# A helical minibinder on the sheet of a DUF1330 protein

An exposed β-sheet poses a problem of fit. Its side chains form a shallow relief, and a binder must cover the nonpolar parts closely enough to exclude water without stranding polar groups. Here the target was a DUF1330 domain-containing protein from Burkholderiales, possibly one domain of a longer chain, and the binder was a 71-residue miniprotein.

Target sequence: MVAYVVAHVEVVDGIGYEEYSQKVSATIEAYGGRSIARGGATEVLEGEAPGRWVLLEFPSMAQLKTWWDSPEYLPLRAIRARTAKSLLVATEGV

Starting binder sequence: SEEEERAALRRELARLYRQMQSVFSNIESAVRESRQSEGKRGREAEEEIASLAKVFIRLMLRAHAVKKKLQ

Predicted complex (target, then binder):
Amino acid sequence: MVAYVVAHVEVVDGIGYEEYSQKVSATIEAYGGRSIARGGATEVLEGEAPGRWVLLEFPSMAQLKTWWDSPEYLPLRAIRARTAKSLLVATEGV
Amino acid sequence: SEEEERAALRRELARLYRQMQSVFSNIESAVRESRQSEGKRGREAEEEIASLAKVFIRLMLRAHAVKKKLQ
Repeated sequence: MVAYVVAHVEVVDGIGYEEYSQKVSATIEAYGGRSIARGGATEVLEGEAPGRWVLLEFPSMAQLKTWWDSPEYLPLRAIRARTAKSLLVATEGV
Repeated sequence: SEEEERAALRRELARLYRQMQSVFSNIESAVRESRQSEGKRGREAEEEIASLAKVFIRLMLRAHAVKKKLQ
């Protein structure tokens, strides 16, 4: 059963987050995943900038969870945690 | 015309993004409820998260397809 990560990420440290942005795709691909959509186009007329939307697809929940805890992703997971406010939800089947 | 078709696609994309914002706000609310509640209320919130995530995925896939047509 195909599995998905649905995420919203509000970057708070753009310089620190850049390393994550540059490296995360390779970790996803290494575990059979792919990014379906990333980012979003929004004009901020007043207030704080909106975050970005992320959708990842994996062949199974097992592979998704293996990636999530993988040696390749864990360092990047730590970078995202300290450079962004984020909510990530994993779900099976659509 | 081609201009009218592209304008319609841009309007559709904007509409999809607004719907995505609304659905994700509901996901955030359901996650808070799940963390704050136990028993039936907590289980109902978890079921809502799963349902809303699937709606969100459909919207993102549609928005992705519309963006590709505009490129």

The binder laid two helices against the sheet. Its first helix met the target's Trp53, His8 and Leu87, while its second crossed Tyr4, Val6, Leu55 and their neighbours. Each step mutated the working design, the best found up to that point, and was judged against it. All structures and outcomes reflect how a prediction model saw the interface, and none was measured in a laboratory.

## The flank of the second helix

The first step, K54Q, replaced a binder lysine that grazed the target's Thr91, Glu92, Gly93 and Val94. The variant was predicted to bind worse and was set aside. It had no reliable pose, so any explanation is tentative, but a neutral glutamine may have forfeited an attraction to the target's Glu92.

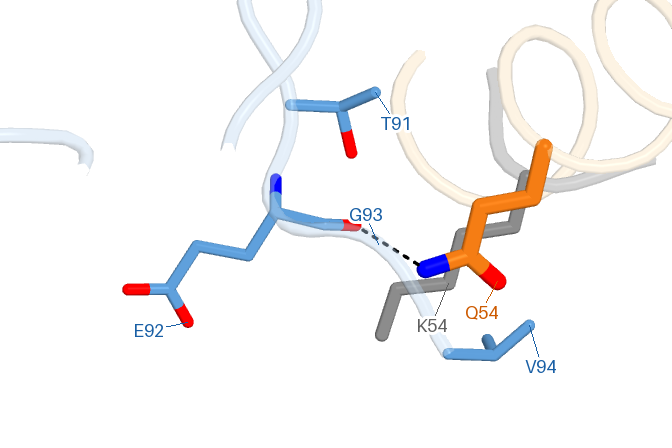
K54Q beside the target's Thr91, Glu92, Gly93 and Val94, with the old side chain gray, the new one orange and target residues blue. Throughout, dashed lines are the polar contacts of just the one model drawn; the text goes by what most predictions agree on, which may be fewer bonds.

R58S and L61V came together on the same helix. The binder's Arg58 had brushed the target's Val94, and its Leu61 had rested against Ile36 and Leu55. The predicted effect was negative, and the complex could not be modelled with confidence. Shortening both side chains may have uncovered nonpolar surface, though neither mutation could be blamed individually.

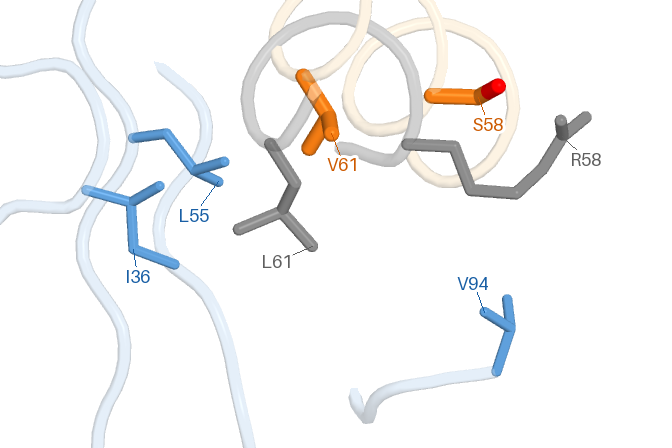
L61V and R58S with the target's Ile36, Leu55 and Val94.

L61I then changed only the leucine lying on the target's Ile36 and Leu55. Predicted binding was about the same, and leucine stayed. The isoleucine made just a glancing contact with Leu55, which suggested that close packing here contributed little.

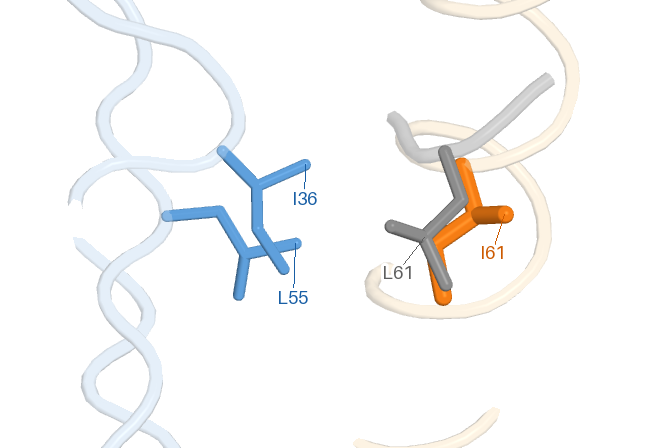
L61I next to the target's Ile36 and Leu55.

## The aromatic face of the first helix

Y17E put a carboxylate in place of a binder tyrosine that skimmed the target's Gly40 and Ala41. This design was predicted to bind worse and was dropped, with no dependable pose to examine. So light an original contact did not explain the loss, although the new negative charge may have been unwelcome.

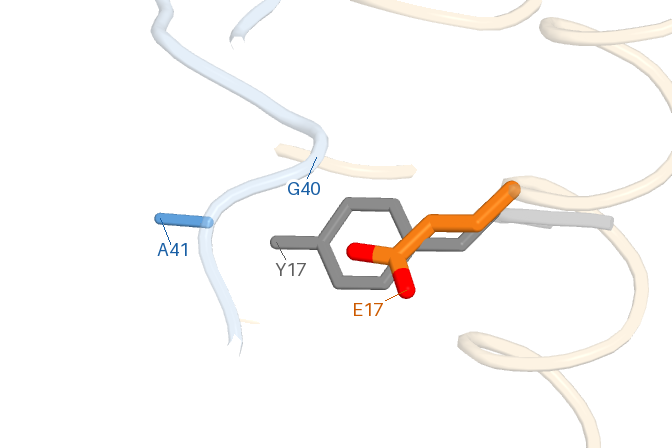
Y17E near the target's Gly40 and Ala41.

The next step paired Y17R, at that same peripheral tyrosine, with F24W. The binder's Phe24 had sat among the target's Val6, Ala7, His8, Trp53 and Leu87. The predicted effect was large and positive, and both mutations entered the working design. Arg17 only grazed the target's Trp53, while Trp24 kept the partners of the phenylalanine. Elsewhere, the binder's His64 lost a hydrogen bond to the backbone of the target's Ile36. The broader indole ring plausibly covered its patch more fully, but this step alone could not divide the credit.

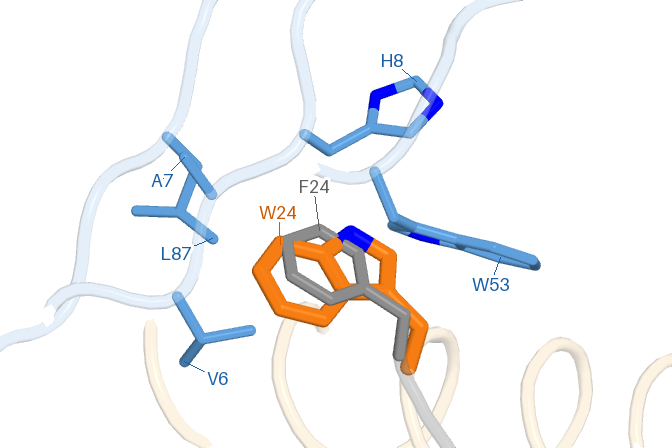
F24W among the target's Val6, Ala7, His8, Trp53 and Leu87.

W24F removed the indole from that patch while leaving Arg17 in place. The variant was predicted to bind far worse, so tryptophan was retained. Phenylalanine still reached the target's His8, Trp53 and Leu87, but no longer Val6 or Ala7. This comparison isolated the value of Trp24, probably a matter of ring area, while leaving open whether Arg17 helped at all.

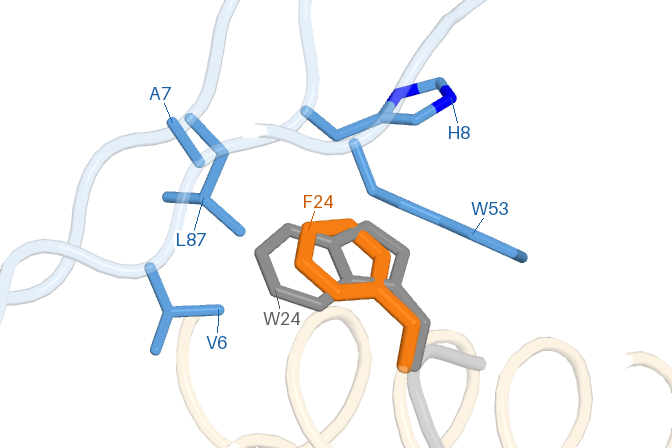
W24F with the target's Val6, Ala7, His8, Trp53 and Leu87.

## The second helix, from rim to centre

Near the binder's C-terminus, K67E reversed the charge of a lysine that was hydrogen-bonded to the backbone of the target's Arg38. Predicted binding improved, and the mutation was carried forward. Glu67 made no lasting contact with the target, so direct contacts did not account for the gain. A negative charge may have suited the neighbourhood of Arg38 better, and an exposed hydrogen bond is often worth little because water competes for it.

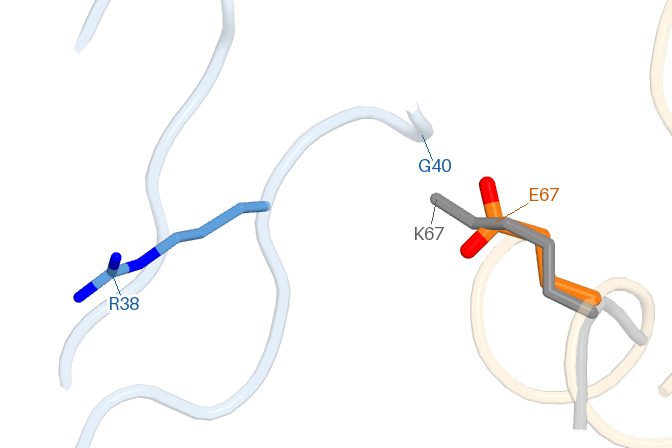
K67E near the target's Arg38 and Gly40.

I57F addressed the middle of the interface, where the binder's Ile57 nestled against the target's Tyr4, Val6, Leu55 and Val94. The predicted effect was strongly negative, and isoleucine remained. Phenylalanine touched Tyr4, Leu55 and Val94 but missed Val6. Its rigid ring was probably too bulky to settle onto the sheet.

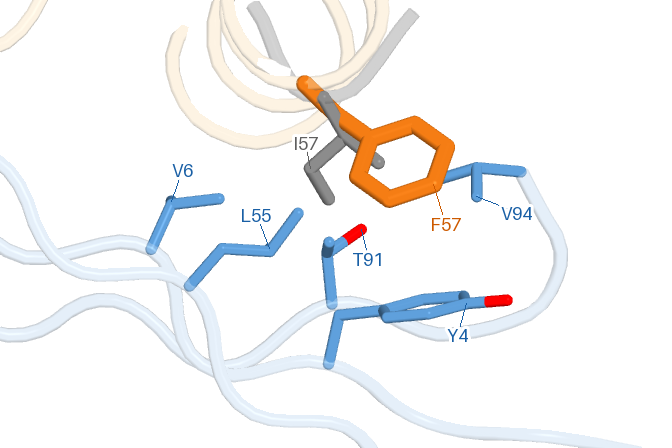
I57F with the target's Tyr4, Val6, Leu55, Thr91 and Val94.

With L61K, a charged side chain replaced the leucine on the target's Ile36 and Leu55. The prediction was essentially unchanged, and the mutation was not adopted. Lys61 instead lay against the target's Tyr4 and hydrogen-bonded to it, while the binder's Ala53 gained contact with Thr91. The new interactions may have offset those lost, and position 61 again appeared tolerant.

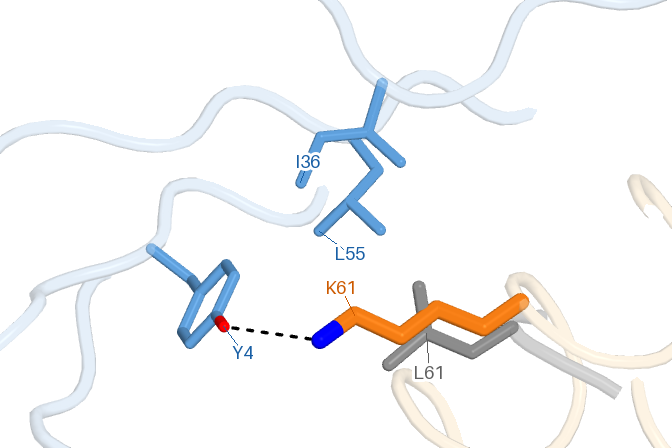
L61K among the target's Tyr4, Ile36 and Leu55.

I57M exchanged the branched isoleucine, seated on the target's Tyr4, Val6, Leu55 and Val94, for a longer, flexible chain. The design was predicted to bind much worse and went no further. Methionine met Tyr4, Leu55 and Gly93 but lost Val6 and Val94, although the binder's Ala53 picked up Thr91. Hydrophobicity alone seemed insufficient, with the site apparently preferring a compact shape.

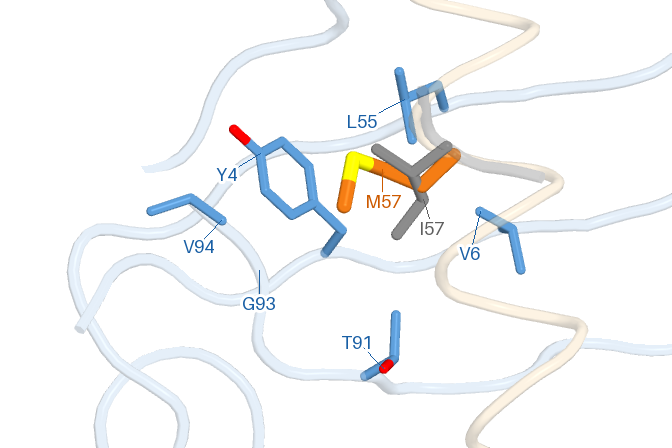
I57M with the target's Tyr4, Val6, Leu55, Thr91, Gly93 and Val94.

One residue earlier, F56L removed a binder ring that lay against the target's Val6 and Trp53. Binding was predicted to be worse, so phenylalanine was kept. Leucine touched the same partners, but on the binder's first helix Gln21 lost the target's Trp53 and Trp24 lost Val6. Phe56 may therefore have helped to hold the neighbouring helix in register.

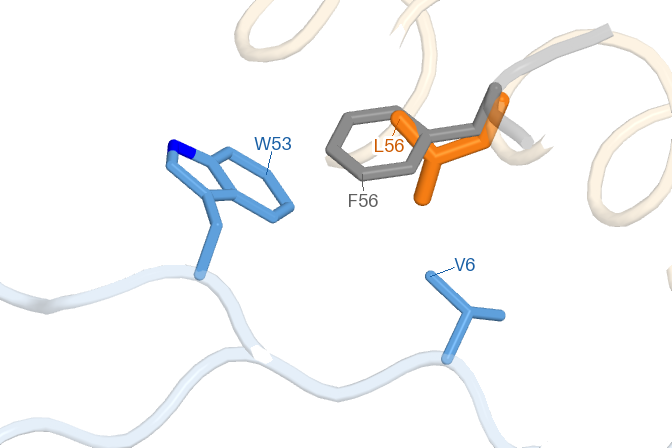
F56L against the target's Val6 and Trp53.

I57V trimmed one carbon from the isoleucine contacting the target's Tyr4, Val6, Leu55 and Val94. This variant was predicted to bind better and became the working design. Valine preserved all those contacts, and the binder's Ala53 came against the target's Thr91. Since that extra contact had also appeared with methionine, it was unlikely to be the whole reason. More probably, the smaller β-branched side chain eased the fit without giving up Val6.

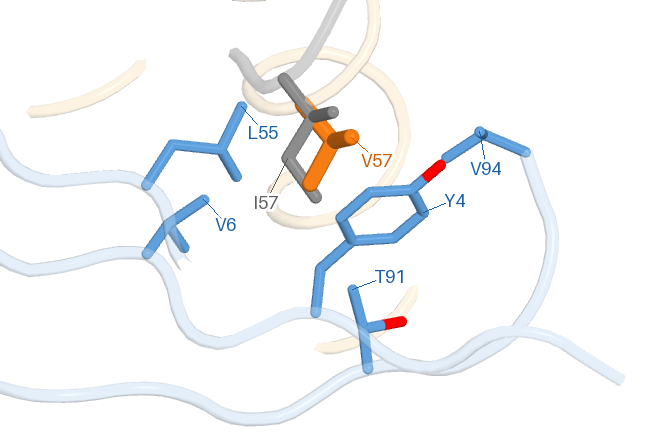
I57V with the target's Tyr4, Val6, Leu55, Thr91 and Val94.

## Contacts across both helices

W24Y was combined with H64A. The binder's Trp24 had covered the target's Val6, Ala7, His8, Trp53 and Leu87, and its His64 by then leaned on Ile36 and was again hydrogen-bonded to that residue's backbone. Together they had a large negative predicted effect, and neither was kept. Tyr24 hydrogen-bonded to His8 and touched Leu87, but gave up Val6, Ala7 and Trp53, while Ala64 merely brushed the target's Ala37. The result agreed with a need for a broad ring at position 24, although the missing histidine could also have contributed.

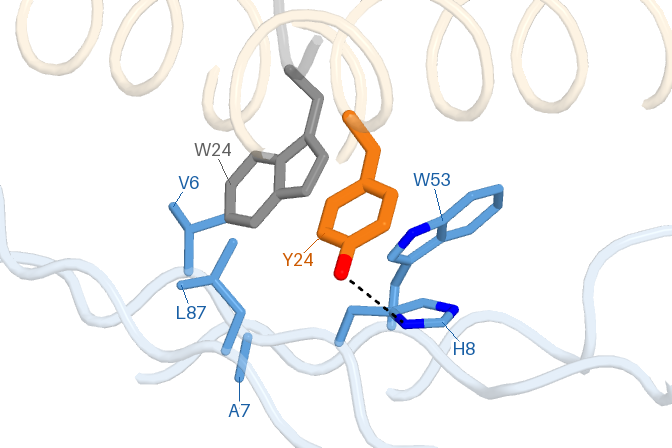
W24Y with the target's Val6, Ala7, His8, Trp53 and Leu87.

A53Y introduced a phenol ring where the binder's Ala53 had set its methyl group against the target's Thr91. The variant was predicted to bind far worse and was discarded. No trustworthy pose emerged, but the helix probably ran too close to the sheet here to admit a tyrosine.

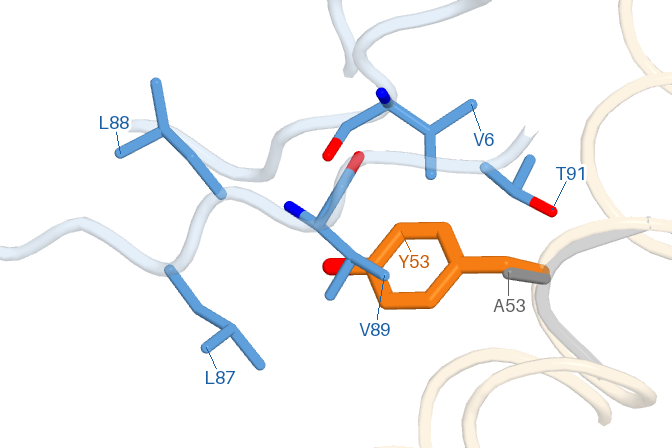
A53Y laid onto the earlier design's pose, with the target's Val6, Leu87, Leu88, Val89 and Thr91.

K54L and V57A were made together. The binder's Lys54 now rested on the target's Thr91, and its Val57 on Tyr4, Val6, Leu55 and Val94. Predicted binding became much worse, and the working design stood. Leu54 only skimmed Thr91, Glu92 and Gly93, and Ala57 held Tyr4 and Leu55 but lost Val6 and Val94. The binder's Ala50 gained a backbone hydrogen bond to the target's Thr91, and its Met60 a contact with Ala37, without rescuing the result. An underfilled site at position 57, the loss of charge at 54, or both could have been responsible.

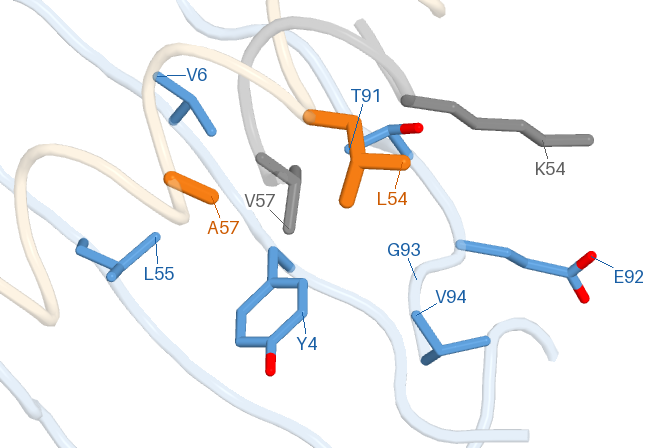
V57A and K54L with the target's Tyr4, Val6, Leu55, Thr91, Glu92, Gly93 and Val94.

On the first helix, E28Q neutralized a binder glutamate that lightly touched the target's Leu87. The predicted effect was negative, and glutamate stayed. Glutamine made the same faint contact, so the contacts offered no explanation.

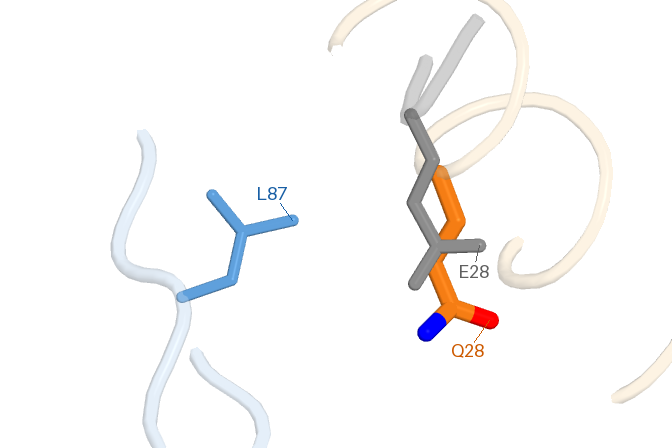
E28Q beside the target's Leu87.

## The assembled interface

The best design overall carried Y17R, F24W, I57V and K67E. It was predicted to bind far better than the starting binder, and its interface was modelled with confidence.

Final binder sequence: SEEEERAALRRELARLRRQMQSVWSNIESAVRESRQSEGKRGREAEEEIASLAKVFVRLMLRAHAVEKKLQ

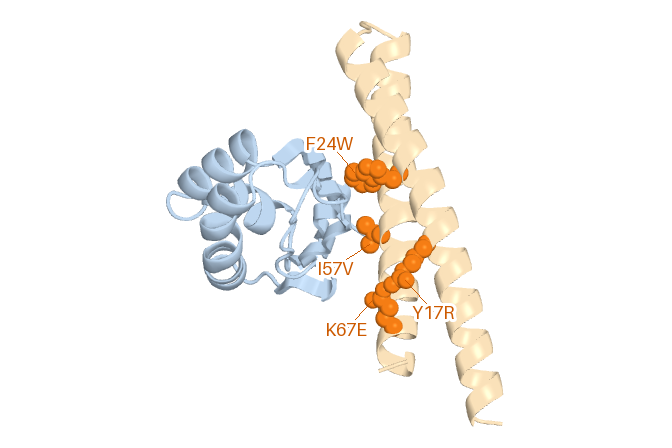
The whole final complex, with the target pale blue, the binder pale orange and the side chains that differ from the start as orange spheres.

## What the sheet asked of a binder

The predictions favored nonpolar side chains matched in size to the surface around the target's Val6 and Trp53. Binder position 24 did best with tryptophan, spanning Val6, Ala7, His8, Trp53 and Leu87, and position 56 with phenylalanine over leucine. Position 57 called for a compact β-branched residue, valine ahead of isoleucine, and every variant that lost Val6 there fared much worse. Position 53 favored alanine over tyrosine against the target's Thr91. The binder's Met20, Gln21, Val31 and Met60 completed the modelled core but were never varied.

At the rim, the predictions favored keeping the binder's Lys54 and Glu28 and placing glutamate at 67, while position 61 accepted leucine, isoleucine or lysine. They argued against glutamate at 17, bulky or long side chains at 57, a large ring at 53, and smaller rings at 24, even one that offered a new hydrogen bond.